Client: The target is the glycine cleavage system H protein from a Dehalococcoidia bacterium: MGEGEPTQTPHDLAYSNDHLWVRRDGGEALLGVTAFACDQLGEIVYVELPEAGTVLHQDEPFGVIESVKSVSDLFAPVSGLVVERNDAAVGAPEVIGQSPYGEGWLLRVSVGDEGEMDSLMDATTYRETFLGD

My starting antibody Fv is: VH: EVQLVQSGAEVKKPGASVKVSCKASGYTFTSYDMSWVRQAPGQRLEWMGYIGRFFGITKYNEKFTGRVTITRDTSASTAYMELSSLRSEDTAVYYCARDLLGRRKGANFAFDYWGQGTLVTVSS VL: DIQMTQSPSSLSASVGDRVTITCRASQDIDDYLNWYQQKPGKAPKLLLYYTDNLESGVPSRFSGSGSGTDYTLTISSLQPEDFATYFCQQYYKLRLTFGGGTKVEIK

Co-folded model of the target and the binder:
Amino acid sequence: MGEGEPTQTPHDLAYSNDHLWVRRDGGEALLGVTAFACDQLGEIVYVELPEAGTVLHQDEPFGVIESVKSVSDLFAPVSGLVVERNDAAVGAPEVIGQSPYGEGWLLRVSVGDEGEMDSLMDATTYRETFLGD
Amino acid sequence: EVQLVQSGAEVKKPGASVKVSCKASGYTFTSYDMSWVRQAPGQRLEWMGYIGRFFGITKYNEKFTGRVTITRDTSASTAYMELSSLRSEDTAVYYCARDLLGRRKGANFAFDYWGQGTLVTVSS
Amino acid sequence: DIQMTQSPSSLSASVGDRVTITCRASQDIDDYLNWYQQKPGKAPKLLLYYTDNLESGVPSRFSGSGSGTDYTLTISSLQPEDFATYFCQQYYKLRLTFGGGTKVEIK
Repeated sequence: MGEGEPTQTPHDLAYSNDHLWVRRDGGEALLGVTAFACDQLGEIVYVELPEAGTVLHQDEPFGVIESVKSVSDLFAPVSGLVVERNDAAVGAPEVIGQSPYGEGWLLRVSVGDEGEMDSLMDATTYRETFLGD
Repeated sequence: EVQLVQSGAEVKKPGASVKVSCKASGYTFTSYDMSWVRQAPGQRLEWMGYIGRFFGITKYNEKFTGRVTITRDTSASTAYMELSSLRSEDTAVYYCARDLLGRRKGANFAFDYWGQGTLVTVSS
Repeated sequence: DIQMTQSPSSLSASVGDRVTITCRASQDIDDYLNWYQQKPGKAPKLLLYYTDNLESGVPSRFSGSGSGTDYTLTISSLQPEDFATYFCQQYYKLRLTFGGGTKVEIK
């Protein structure tokens, strides 16, 4: 995200209170960190993510992300089985902040509980909540 | 046993600042959001803002934006609220409160544990 | 901001009475509403969350209901320890506001 660009909140995504986005594709979903959160963090320098085959549970920690400012757990926006980890992001964590909705994705999961999607925010609600729209 | 223990009462003059601490124990501090809520004498409760478990990202009530700063020290399991440019109407009991995140389906901002409260008196 | 109007502002009741307290929101809050009890000099205590979910350790005589803009806290059989002030709190879109409270006094 470059200096001076408006913070993006794509309308095709769902968003958690812990600032992860979810992009659905059939029974699977991609997970990543929102542009808004990346703007708050500064430069991302490290990420630790579970391997494929790990089961995530909604609202539980699943990994670790570190910026130049601090470190935090990543909290699962939905339950599911990890089917793919973005090893490019593990090897070059700066991509998470540079392309949060593209190359900076974190995990692809097989969604375990479809009802959990109803607990997530749409883009309008996320923007109103955190960006003041 | 979950406990939130706040710093002691403060007496301040208008224009000063106050910083209230909230030390947490009995749970994993970084797994929960922490809110600050105040109550002026005879008035309703008023939410001031929170510090989120994800990287300590804060959200403030717009009424207090520019005057309130919420921080945490994760190594000390302690949250802080600092209110600047104090006025007499800031006289209140200030509470920290833990968010009940693990009971989903819109259950955020239900506060299951509260600190004992810190009286801040602003008088000239 | 979403205004929360509680009624009544106070009431007197006898042990064993059924007590009903109402909160009205200035707009639809989609069941994002919690209830608290507060005794003098004490921090609030969570009773119910998300309209009708009873918090652990809270007696079953407390219940919640409502939808849209109108929400109700009911105490089915008032006990001596229930005299307190009761507050609703909404959190629709993370914009928290509290009701003005209802003081329940035991006759």

Where does it sit?

Consultant: Heavy CDR-H2 covers a largely hydrophobic patch around target H19, V33, A37, L41, I65 and L74, beside acidic D18 and D59. Light CDR-L3 meets the target helix bearing T129 and F130. Every structure and binding outcome here is computed, not measured. Numbering is sequential along each chain, and I call antibody residues heavy or light; the others are the target's.

Client: For the first round, does heavy G106R gain or lose affinity?

Consultant: It gains predicted affinity and becomes the parent sequence. The CDR-H3 glycine has no stable contact, while arginine brushes target D118 and S119. A positive charge near that aspartate may help, though the contact is faint.

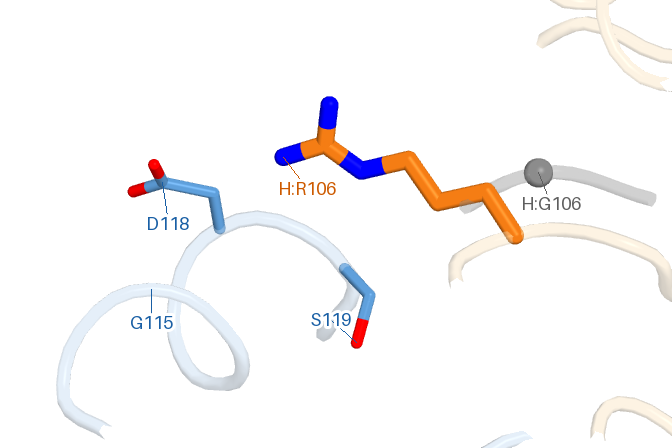
Heavy G106R near target G115, D118 and S119, with the old side chain gray, the new one orange and target residues blue. Here and below, any dashes link polar atoms that lie close in one sampled model; the discussion ignores those that don't recur across predictions.

Client: Imagine heavy R53F with heavy F55I. How would affinity compare with the parent sequence?

Consultant: It is predicted to be far lower, with no reliable docking. In CDR-H2, heavy R53 forms a salt bridge with target D18 and a hydrogen bond to the D59 backbone; phenylalanine can do neither. Heavy F55 lies against L41 and I65, where isoleucine offers less surface. Either loss could be responsible.

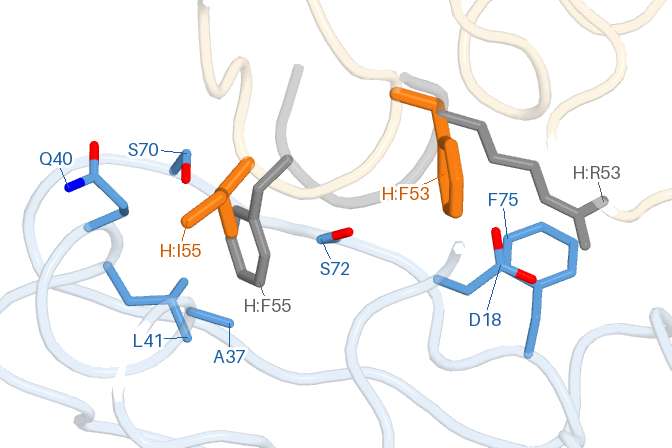
Heavy R53F and F55I with target D18, L41, S72 and F75.

Client: Would binding suffer with heavy F55Y?

Consultant: Yes, modelled binding weakens. Tyrosine keeps the backbone hydrogen bond to target S72 and adds a bond to S67, but loses I65, E66 and V71. Neighbouring heavy F54 trades V33 and S72 for L41. Accommodating the hydroxyl seems to disturb both rings.

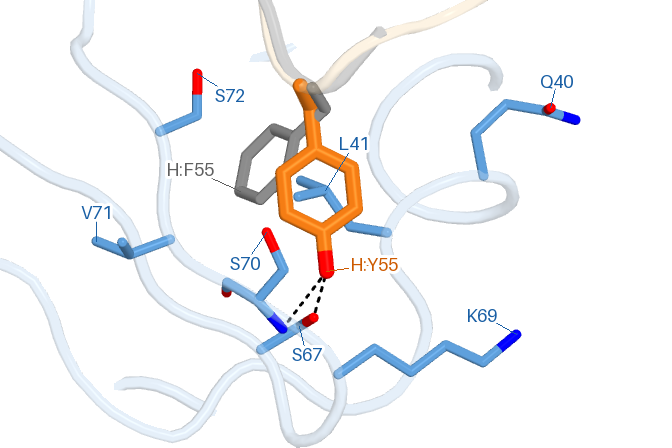
Heavy F55Y with target L41, S67, S70 and S72.

Client: I can only fund improvements. Does heavy F54A with heavy R103Y qualify?

Consultant: It does: predicted binding rises, and both mutations carry forward. Heavy F54 covers target H19, V33, I65 and L74, whereas alanine touches just D18 and F75. The antibody shifts, and heavy F55 leaves S70 and V71 for H19, V33 and A37, apparently filling the vacated space. In CDR-H3, heavy Y103 grazes Q58 and D59, where arginine had no lasting contact. I can't divide the credit.

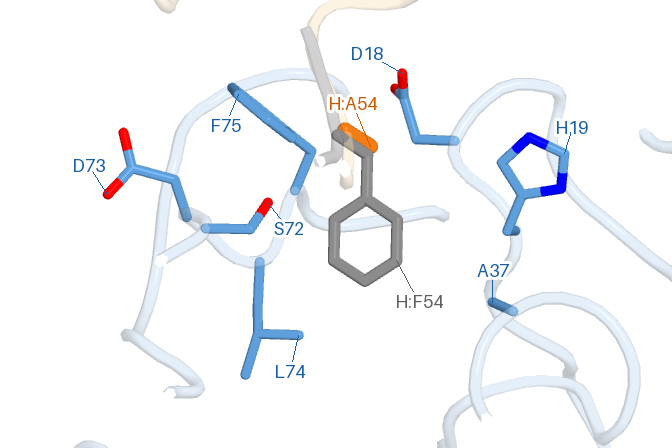
Heavy F54A with target D18, H19, L74 and F75.

Client: Is heavy R53A with heavy Y103S a gain or a loss?

Consultant: A large predicted loss, leaving no credible complex. Alanine cannot reproduce heavy R53's salt bridges to target D18 and D59 or its packing on F75. Serine removes a ring that only skims Q58 and D59, so I suspect the arginine matters more, though it doesn't change alone.

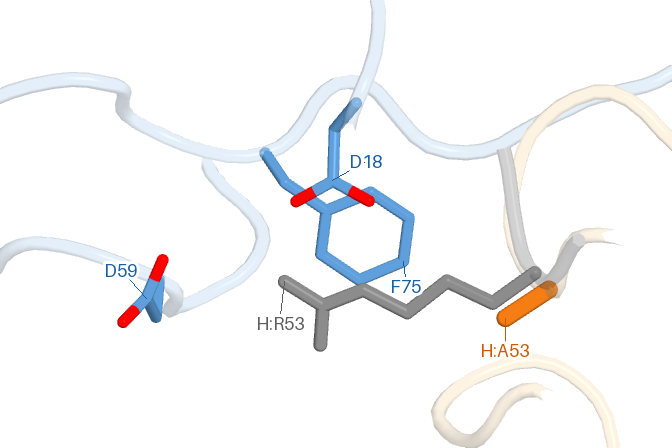
Heavy R53A, overlaid on the parent's pose, with target D18, D59 and F75.

Client: Suppose the only difference is heavy F55A. How does that compare?

Consultant: Expected affinity is far lower, and no dependable binding mode emerges. The ring now contacts target H19, V33, A37, L41, I65, S72 and L74. A methyl group cannot span that patch, which points to this phenylalanine as the hydrophobic anchor.

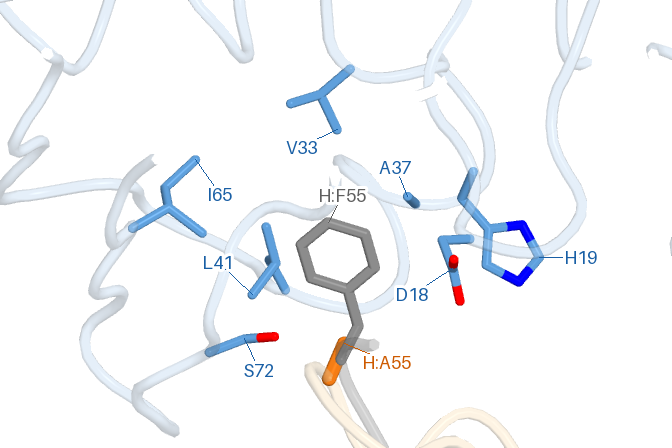
Heavy F55A, overlaid on the parent's pose, with target H19, V33, L41 and I65.

Client: Would heavy A54L with heavy I57T hurt binding?

Consultant: Yes, severely in the prediction, with the antibody's placement left uncertain. Heavy A54 sits against target D18 and F75, where leucine might crowd the shifted loop. Heavy I57 rests on H19, F36, A37 and Q40, and smaller, polar threonine probably suits that surface less. Either could explain it.

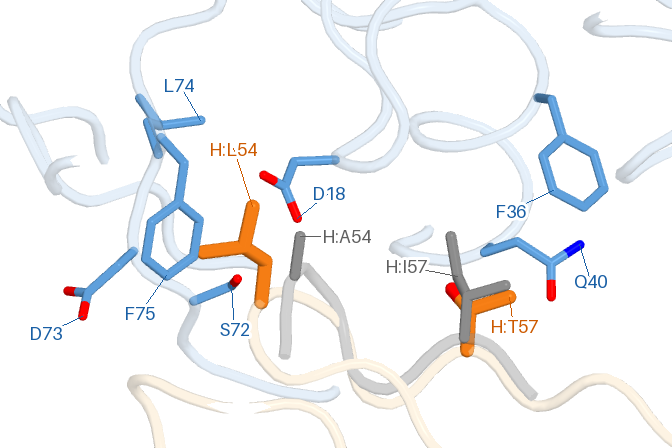
Heavy A54L and I57T, overlaid on the parent's pose, with target D18, F36, Q40 and F75.

Client: Does heavy F55L with heavy Y103Q earn a place in my budget?

Consultant: No, computed binding falls. Leucine retains target A37, L41 and S72, including the backbone bond, but loses H19, V33, I65 and L74. Glutamine also gives up the tyrosine's marginal contacts. The lost packing suggests that being hydrophobic is not enough at heavy 55.

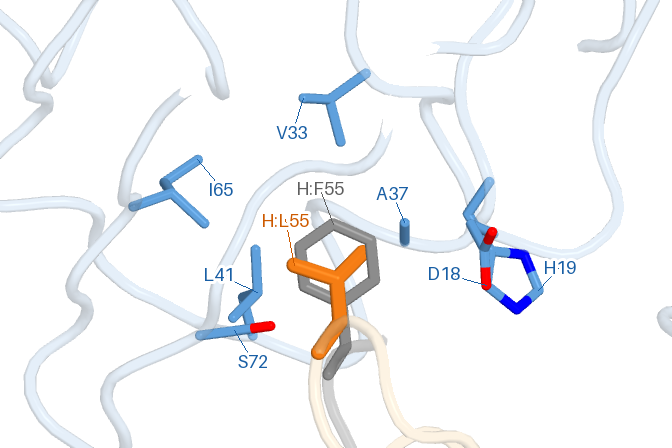
Heavy F55L with target H19, V33, A37, L41 and I65.

Client: Which way does affinity move with heavy L101N and heavy K105F?

Consultant: Sharply down, by prediction. Both original CDR-H3 residues lightly touch target D59. Asparagine makes no persistent contact, and phenylalanine lies against S119 instead. Removing a positive charge near D59 may cost something, but these contacts hardly explain so large a drop.

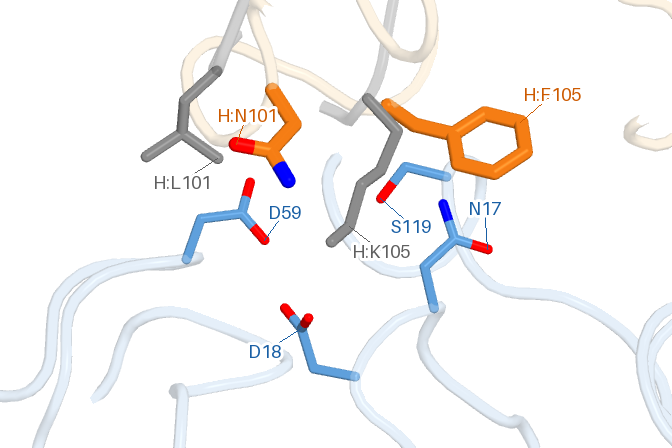
Heavy L101N and K105F with target D18, D59 and S119.

Client: Picture the parent sequence with heavy T30Y and heavy S31L. How does it compare?

Consultant: Predicted affinity is about the same, so neither is kept. The original CDR-H1 residues just reach the target, threonine at D73 and F75, serine at F75. Tyrosine settles against D73, and leucine against P61 and F75. Extra packing at this edge brings no evident benefit.

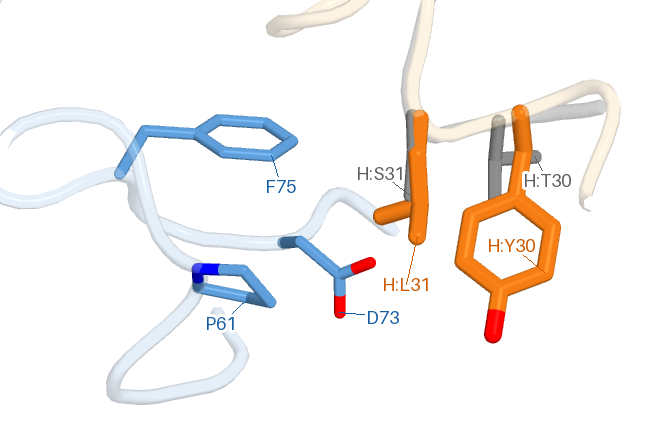
Heavy T30Y and S31L with target P61, D73 and F75.

Client: Would binding suffer from heavy L101N with light L94V?

Consultant: No, it is predicted to improve, and both join the parent sequence. Asparagine again drops the faint contact with target D59, while the shorter valine in CDR-L3 keeps T129 and releases F130. The contacts don't explain the gain, and neither mutation is isolated. It does make heavy K105F the likelier culprit in the earlier pairing.

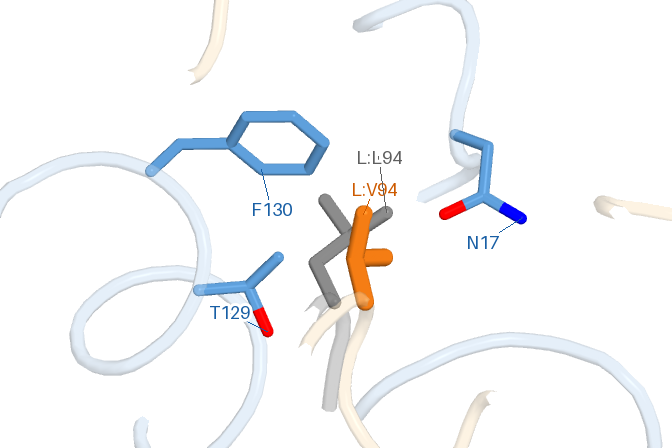
Light L94V with target N17, T129 and F130.

Client: Is heavy K59R with heavy Y103T an improvement worth funding?

Consultant: It isn't; modelled binding declines. Arginine preserves the CDR-H2 lysine's hydrogen bond to the target T129 backbone, but not its packing there. Threonine loses the tyrosine's glancing contacts with D59, E60, P61 and F75. Heavy R53 also loses its D59 salt bridge, and light K93 its contact with T125, so the cost may be spread around.

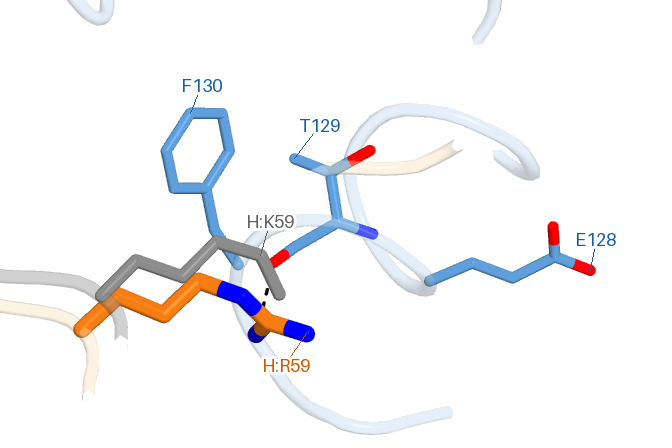
Heavy K59R with target E128, T129 and F130.

Client: Does heavy F109Y raise or lower affinity?

Consultant: It lowers predicted affinity. Either ring at this CDR-H3 position only grazes target N17, but with tyrosine, light K93 comes off T125. The hydroxyl might act indirectly; the local contacts give no clear reason.

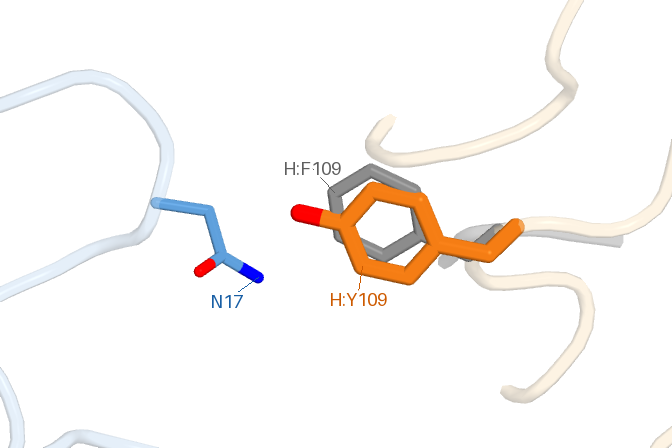
Heavy F109Y with target N17.

Client: Imagine heavy D33T with heavy F55V. Where would affinity stand?

Consultant: Far below the parent sequence, as computed. Threonine removes a CDR-H1 negative charge near target D18, which should ease repulsion, and makes no stable contact itself. Valine keeps the S72 backbone bond but packs only against Q40 and L41. Uncovering most of the hydrophobic patch probably outweighs any relief.

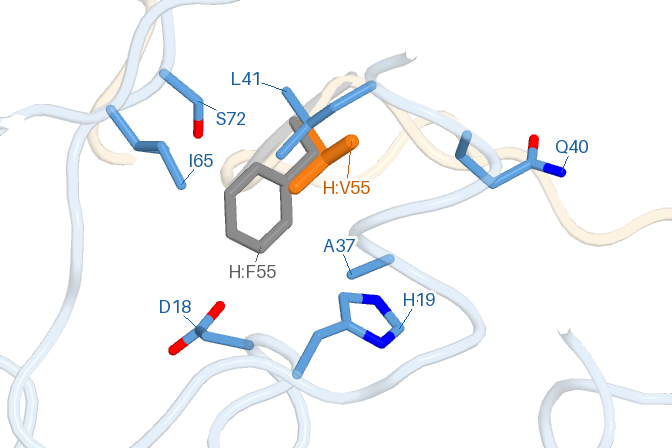
Heavy F55V with target H19, Q40, L41, I65 and S72.

Client: Which design is best overall?

Consultant: The one with heavy F54A, L101N, R103Y and G106R plus light L94V, predicted to bind far better than the start: VH: EVQLVQSGAEVKKPGASVKVSCKASGYTFTSYDMSWVRQAPGQRLEWMGYIGRAFGITKYNEKFTGRVTITRDTSASTAYMELSSLRSEDTAVYYCARDLNGYRKRANFAFDYWGQGTLVTVSS VL: DIQMTQSPSSLSASVGDRVTITCRASQDIDDYLNWYQQKPGKAPKLLLYYTDNLESGVPSRFSGSGSGTDYTLTISSLQPEDFATYFCQQYYKVRLTFGGGTKVEIK

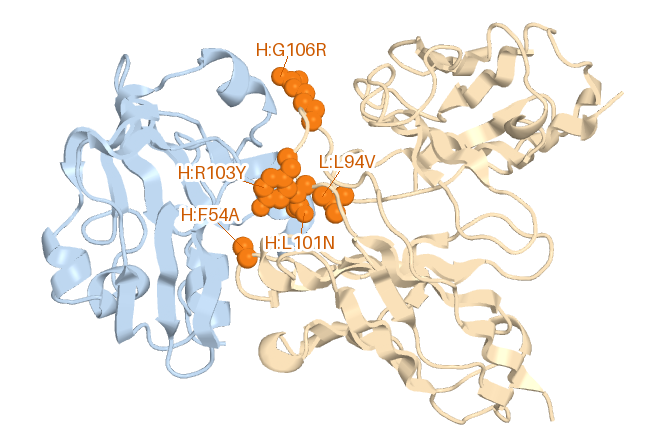
The final complex, with the target pale blue, the antibody pale orange and changed side chains as orange spheres.

Client: So what does this target want?

Consultant: The predictions favor a CDR-H2 core: phenylalanine at heavy 55 on the hydrophobic patch, with its backbone bonded to target S72, and arginine at heavy 53 pairing with D18 and D59. With less certainty, they favor a small residue at heavy 54 and a hydrophobic one at heavy 57.

Around that core, heavy K59 bonds to target T129, light V94 packs against it, and light K93 forms a salt bridge with E128. Arginine at heavy 106 is favored near D118, and tyrosine at heavy 103 may help.

Avoid smaller side chains at heavy 55 and tyrosine at heavy 55 or 109. Be wary of removing the positive charges at heavy 53 and 105, although those are only changed in paired mutations.